The target is a DUF3870 domain-containing protein from Sporomusaceae.

Target sequence: MDRTFQEHMVLFSGYAKLPIGITANEIYKVVGIVVLVNVNTGEIVEADCTLATKLARRHIADALTGYNLNQGMEDLVHLIDRIYQGGAKKSLITTIRIIYDKYRNYREENHMHSSG

Starting minibinder: SKNELKIKVEFAFPRMLRAYVKKFQGGVVDEDGVLILSPGQEKKMKKYLKEFAKENGLSKEQVKLMKKLIEKLFQ

In silico complex, binder last:
């Protein structure tokens, strides 16, 4: 029972690196997101990201928390596009796509059914 | 458990990255709060991880996991 409860909470993370240099010693802008997902329901129950400002971190985490990945990612992308107008928007969306793809792969490898 | 260990490490990783930038870059990020890193910082970040681990109570197993996250970031 306790093990079953723990096993349905799975962490997914994604990191996007944007090179801003031209040479082999490139400098990267880095955006990362981590989410804890109840894989039985598809719900994101907790999230964090690498943005340095507390307000931006909380805003993004609040938008992610409660979202159900079984709905697909289009509604989440539209939400981020609407509520975040900073320069990291594209990077955040790229990172969300990485996480969504990992979640889909997890479901396929584990033959999990959708609750929707 | 192993799952709880991984969850703690993965959630600490964004915090470790921000702490590294604060300590070694004076907190300098881009205008949107996005972290800026370079490939040459991998070794320095691994050395910093020892200090971060002590300050945050990470076990040897957790340090090994976070070291792999650092390596993956710089791939």
């Amino acid at each position: 029972m306790d093990r079953t409860f723990q096993e349905h909470m799975v962490l997914f993370s994604g990191y996007a690196k944007l090179p801003i240099g031209i040479t082999a010693n490139e400098i990267y802008k880095v955006v990362g997101i981590v989410v804890l997902v109840n894989v039985n329901t598809g719900e994101i129950v907790e999230a964090d990201c690498t943005l340095a400002t507390k307000l931006a971190r909380r805003h993004i985490a609040d938008a992610l928390t409660g979202y159900n990945l079984n709905q697909g990612m289009e509604d989440l992308v539209h939400l981020i596009d609407r509520i975040y107008q900073g320069g990291a928007k594209k990077s955040l969306i790229t990172t969300i796509r990485i996480i969504y793809d990992k979640y889909r792969n997890y479901r396929e490898e584990n033959h999990m059914h959708s609750s929707g | 458990s192993k799952n709880e260990l991984k969850i703690k490490v993965e959630f600490a990783f964004p915090r470790m990255l921000r702490a590294y930038v604060k300590k070694f870059q004076g907190g300098v990020v881009d205008e949107d709060g996005v972290l800026i890193l370079s490939p040459g910082q991998e070794k320095k970040m691994k050395k910093y991880l020892k200090e971060f681990a002590k300050e945050n109570g990470l076990s040897k197993e957790q340090v090994k996991l976070m070291k792999k996250l650092i390596e993956k970031l710089f791939q």

Every structure and binding outcome here was computed, and none was measured.

## Step 1

E4K/E10N/F11E/F13T made binding far less likely, by the model, and left no reliable pose. In the binder's first helix, Phe11 had covered the target's Leu11, Val34 and Leu36, and Phe13 had rested on target Tyr15. Putting polar groups against these hydrophobic residues was plausibly costly, though no change was isolated.

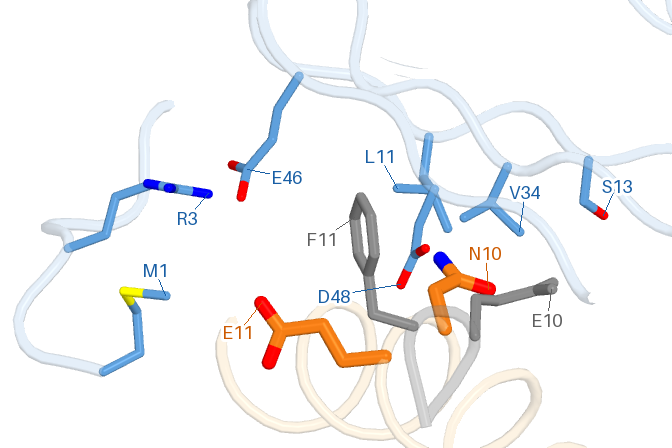
F11E and E10N near target Leu11, Ser13 and Val34, with old side chains gray, new ones orange and target residues blue. Only one of the repeated predictions is pictured each time, with dashes for its possible hydrogen bonds; only those that persist from model to model count as bonds in the text.

## Step 2

D32E/L73I lowered the predicted chance of binding. In a binder loop, Glu32 kept the hydrogen bond to target Gly87 and packed against Gly86 instead. In the third helix, Ile73 still met target Tyr15 and added Val30, but lost a backbone hydrogen bond to Lys17, which may have mattered.

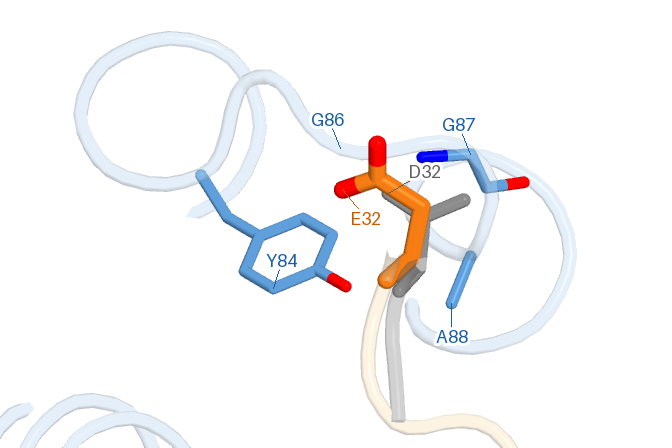
D32E beside target Gly86 and Gly87.

## Step 3

With I7V/E10I, the model found binding much less likely and could not place the binder confidently. Valine shortened a side chain that had reached target Leu11 and Leu36, while isoleucine could not replace the binder's Glu10 hydrogen bond to target Ser13.

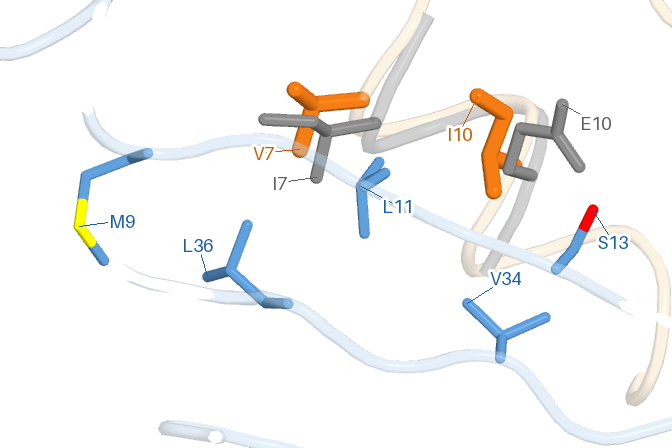
E10I and I7V near target Leu11, Ser13 and Leu36.

## Step 4

E4K/E10G/V29M/S38K was more likely to bind, by the model, and became the reference. The binder's Lys4 and Gly10 gave up hydrogen bonds to target Gln6 and Ser13, so those bonds appeared dispensable. Its Met29 stayed on target Ala52, Lys38 only grazed the target, and Leu73 gained contact with target Val30. Glycine may have let the helix sit more comfortably, but the contacts did not clearly explain the gain.

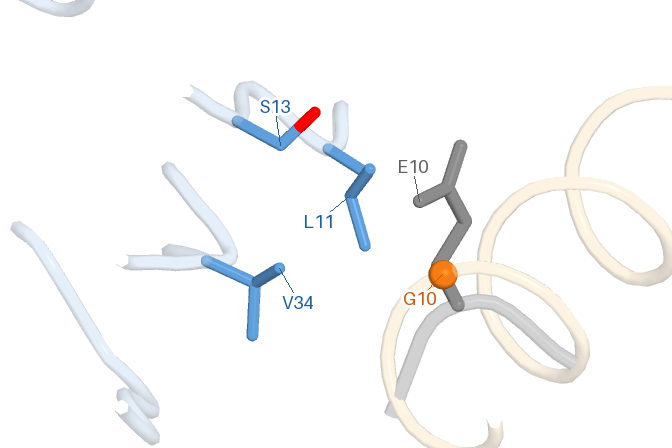
E10G beside target Leu11, Ser13 and Val34.

## Step 5

L35I/L73A came out less likely to bind than the reference. In the binder's strand, Ile35 kept its backbone pairing with target Val30 and added Thr50. However, Ala73 no longer reached target Val30, and the binder's Val34 lost target Val31. Thinner hydrophobic packing was a plausible cause.

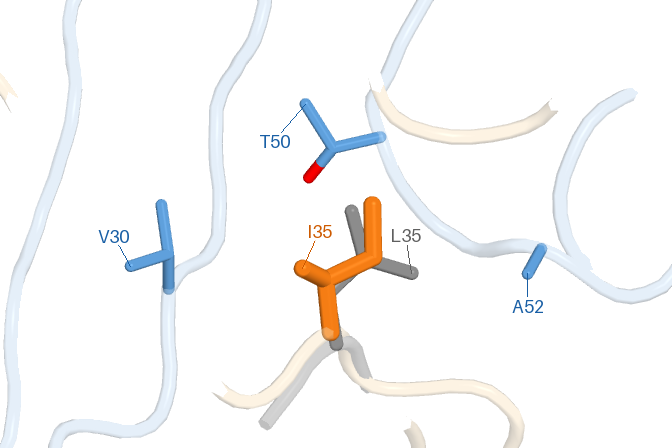
L35I near target Val30 and Thr50.

## Step 6

G10Q/D32R sharply reduced the modelled likelihood of binding, and no dependable pose emerged. Glutamine added bulk where the binder's Gly10 lay close to target Leu11 and Val34. Arginine put a long, positive side chain where a short acid had bonded to target Gly87. Either could have disturbed the fit.

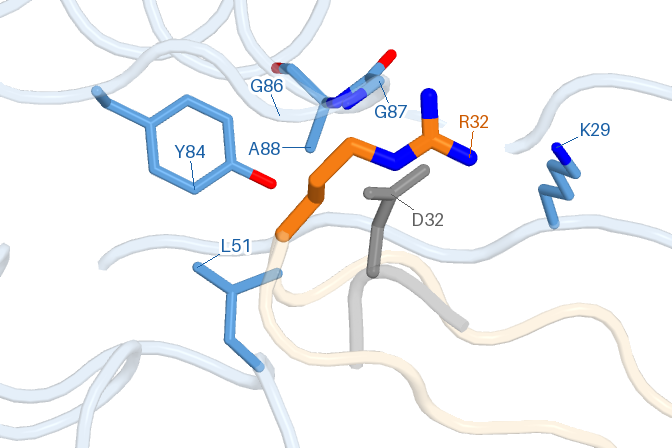
D32R, laid onto the earlier pose, near target Lys29 and Gly87.

## Step 7

The model rated I7M/F13M/L35Y/Q75M far less likely to bind, without settling on a pose. Flexible methionines replaced the binder's contacts with target Leu36, Tyr15 and Lys17, and a bulky ring entered the strand beside target Val30. Their separate effects could not be resolved.

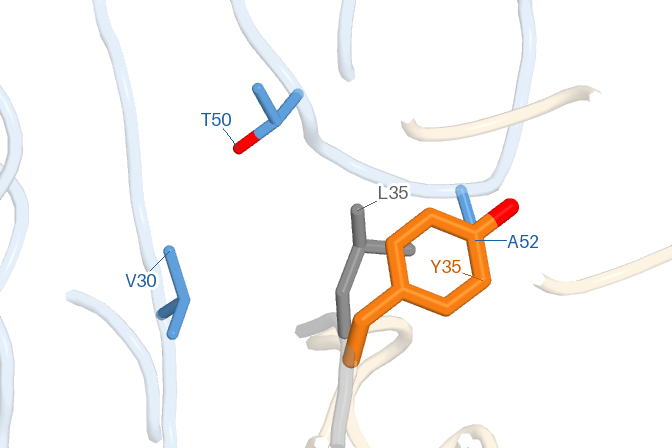
L35Y near target Val30, Thr50 and Ala52.

## Step 8

P14V/D30Y raised the predicted likelihood of binding and became the reference. The binder's Pro14 had packed only on target Val34, whereas valine also reached Asp48, Cys49 and Thr50. Further along the helix, Leu17 gained target Tyr15 and Thr50, and Val21 gained Ala52. Binder Tyr30 gave up the salt bridge to target Lys29 and made no lasting contact. Removing a helix-distorting proline probably improved the seating, although the changes were not separated.

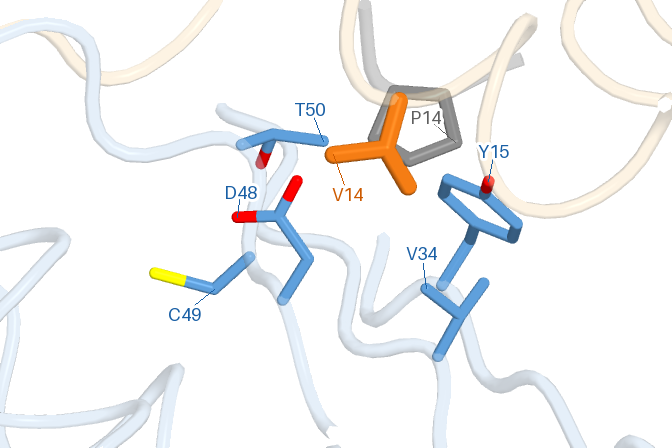
P14V against target Val34, Asp48, Cys49 and Thr50.

## Step 9

F11H/R18N left the design much less likely to bind, by the model. The more polar His11 only brushed the target patch that phenylalanine had covered. The binder's Asn18 kept a hydrogen bond to the backbone of target Cys49, but lost arginine's salt bridge to Asp48 and its packing along Thr50, Leu51 and Ala52. Both losses likely contributed.

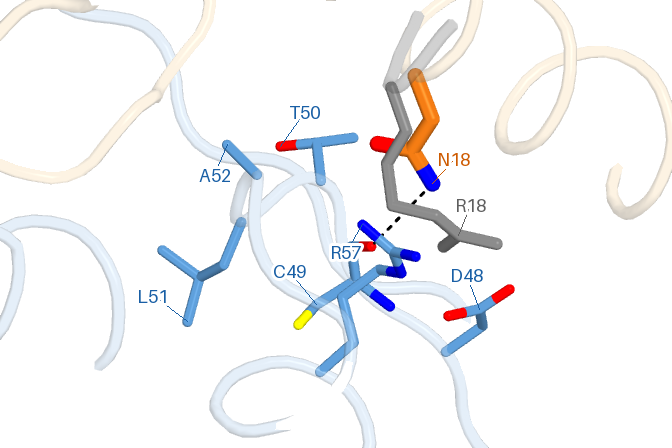
R18N near target Asp48, Cys49 and Thr50.

## Step 10

Predicted binding became far less likely with F11Y/R18E/G33M/Q75D, and the pose was uncertain. Tyrosine added a hydroxyl at a largely hydrophobic contact, and glutamate would be expected to repel target Asp48. The other changes altered binder residues that had hydrogen-bonded to target Ala52 and Lys17.

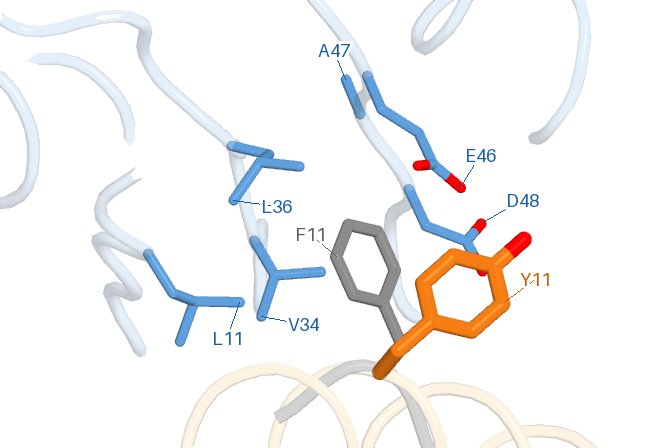
F11Y, laid onto the earlier pose, near target Leu11, Val34 and Leu36.

## Step 11

I7V/F13Y/D32H/L35W was also far less likely to bind in the model. The binder's Val7, Tyr13 and Trp35 kept their partners, but His32 exchanged hydrogen bonds with target Ala52, Thr53 and Tyr84 for contacts at Gly87 and Ala88. Binder Arg18 and Val21 also lost target Ala52, suggesting that this side of the interface had loosened.

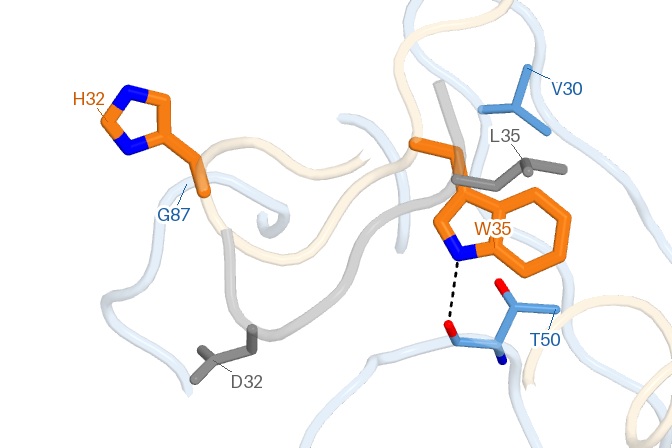
D32H and L35W near target Val30, Thr50 and Gly87, with the old binder laid onto the new pose.

## Step 12

K4E/G27D/M29L/E61K left the predicted chance of binding about level, so the reference stayed. The binder's Glu4 packed on target Gln6, Leu29 skimmed Ala52 and Thr53, and positions 27 and 61 made no steady contact. These peripheral sites seemed tolerant, even of charge reversals.

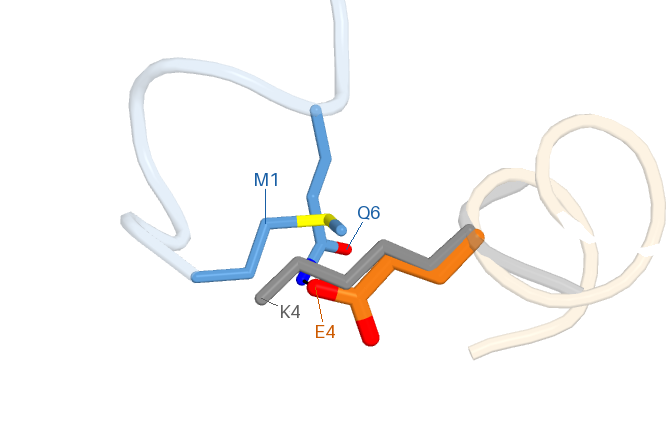
K4E beside target Met1 and Gln6.

## Step 13

For I7A/V14M/L37I/F74Y, the modelled chance of binding fell steeply and no trustworthy pose remained. Alanine was probably too short to reach target Leu36, and methionine may have crowded valine's site by target Val34 and Thr50. Binder Leu37 had paired with target Tyr28, while Phe74 had hardly met the target.

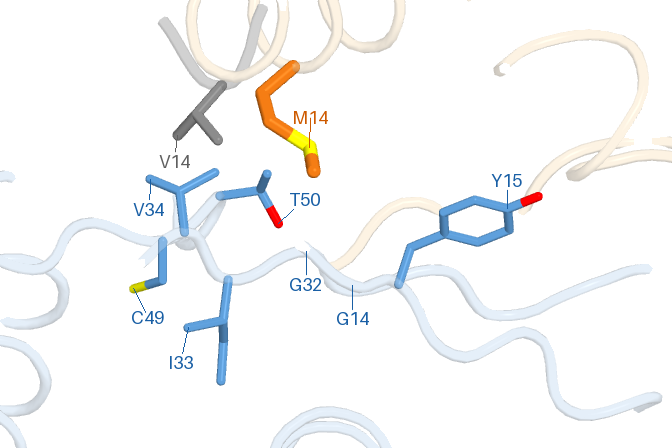
V14M near target Tyr15, Val34 and Thr50.

## Step 14

K22A/E31D was about as likely to bind as the reference, by the model, and was not kept. The binder's Ala22 lost contact with target Ala52, while the shorter Asp31 preserved the salt bridge to target Lys29 and added packing on Ala88.

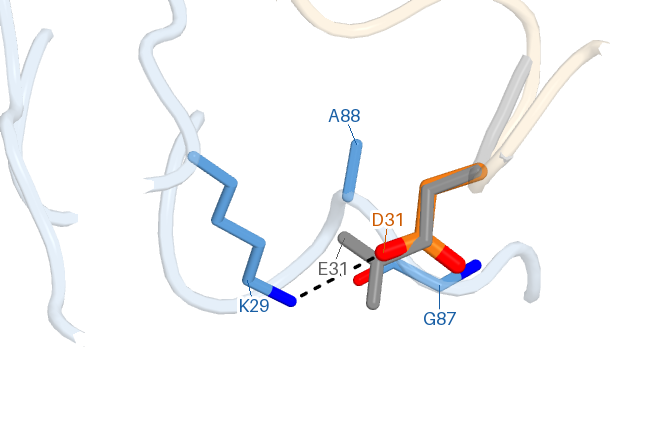
E31D beside target Lys29, Gly87 and Ala88.

## Step 15

G10E/V14P restored two starting residues and made predicted binding far less likely. The pose shifted: the binder's Glu10 found no stable partner, and Pro14 only grazed target Tyr15 and Val34. Binder Leu17, Arg18 and Val21 each lost packing. This supported a role for glycine, valine or both in seating the helix.

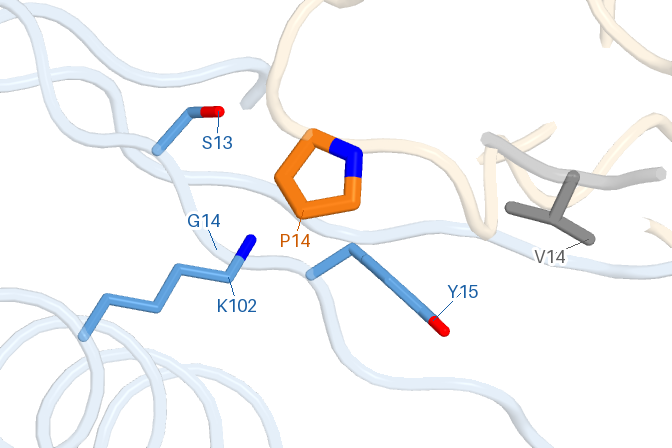
V14P near target Ser13, Gly14 and Tyr15, with the old binder laid onto the new pose.

## Step 16

The model judged F11L/R18Q/I36A/L73I much less likely to bind and gave no firm pose. The binder lost its Phe11 ring, the charge that paired with target Asp48, and the Ile36 side chain that had packed on target Ile20 and Lys29. Position 73, by target Tyr15 and Val30, also changed shape, so no single cause stood out.

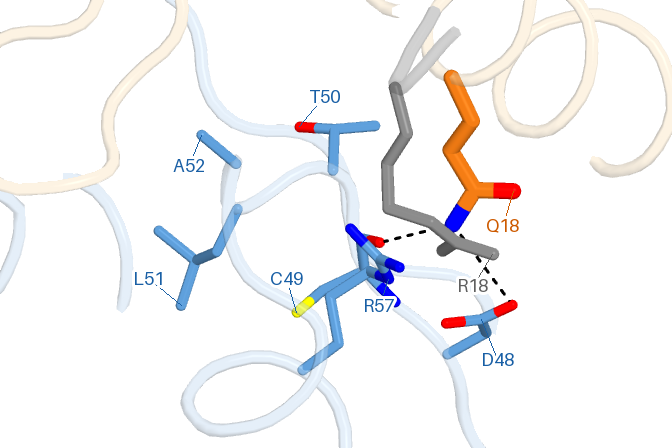
R18Q near target Asp48, Cys49 and Arg57.

## Step 17

F24E/E31D made little difference to the predicted likelihood of binding and was not kept. Binder position 24 had no steady contact before or after. Asp31 again held the salt bridge to target Lys29, although the binder's Ile36 no longer packed on that lysine.

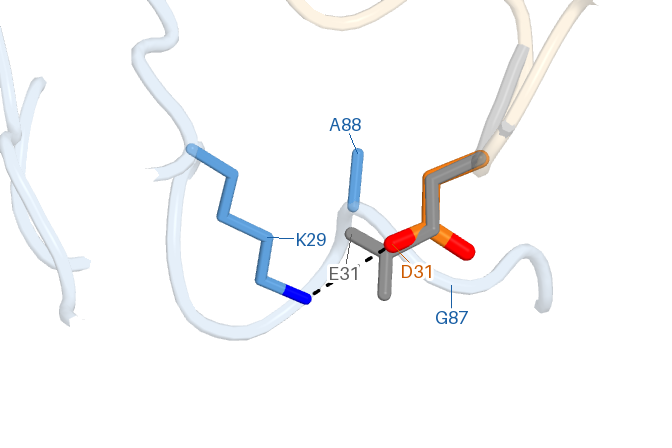
E31D near target Lys29, Gly87 and Ala88.

## What the predictions favored

The best design came from step 8 and carried E4K/E10G/P14V/V29M/D30Y/S38K. By the model, it was far more likely to bind than the start, with a confidently predicted interface.

Final sequence: SKNKLKIKVGFAFVRMLRAYVKKFQGGVMYEDGVLILKPGQEKKMKKYLKEFAKENGLSKEQVKLMKKLIEKLFQ

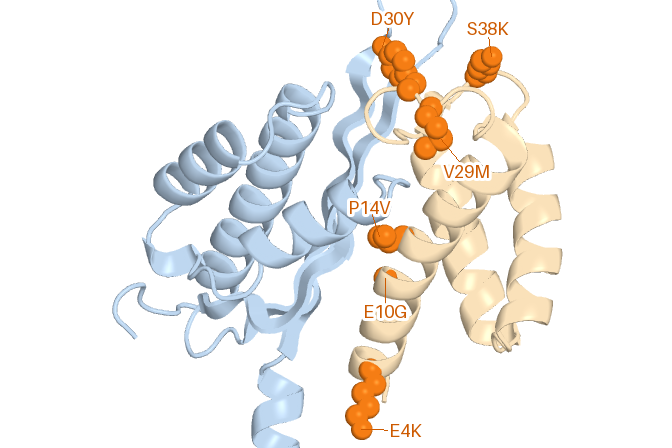
The final complex, with the target pale blue, the binder pale orange and side chains that differ from the start as orange spheres.

Because changes always came in groups, these preferences were inferences. On the binder's first helix, the predictions favored Phe11 over target Leu11, Val34 and Leu36, a compact Val14 by Thr50, and a long, positive Arg18 reaching Asp48. Glycine suited binder position 10, while hydrophobic Ile7, Phe13, Leu17 and Val21 extended the contact.

Further along the binder, they favored either acid at position 31 for target Lys29, and Asp32 and Gly33 against the target's Ala52 loop. A hydrophobic strand of Leu35, Ile36 and Leu37 paired with target Tyr28 and Val30, and the binder's Leu73 covered target Tyr15 and Val30.

The predictions disfavored designs that replaced binder Phe11, Arg18, Asp32 or Leu73, put proline or methionine at 14, added a side chain at 10, or placed a large ring at 35. Binder positions 4, 22, 24, 27, 29 and 61 left the most room for variation.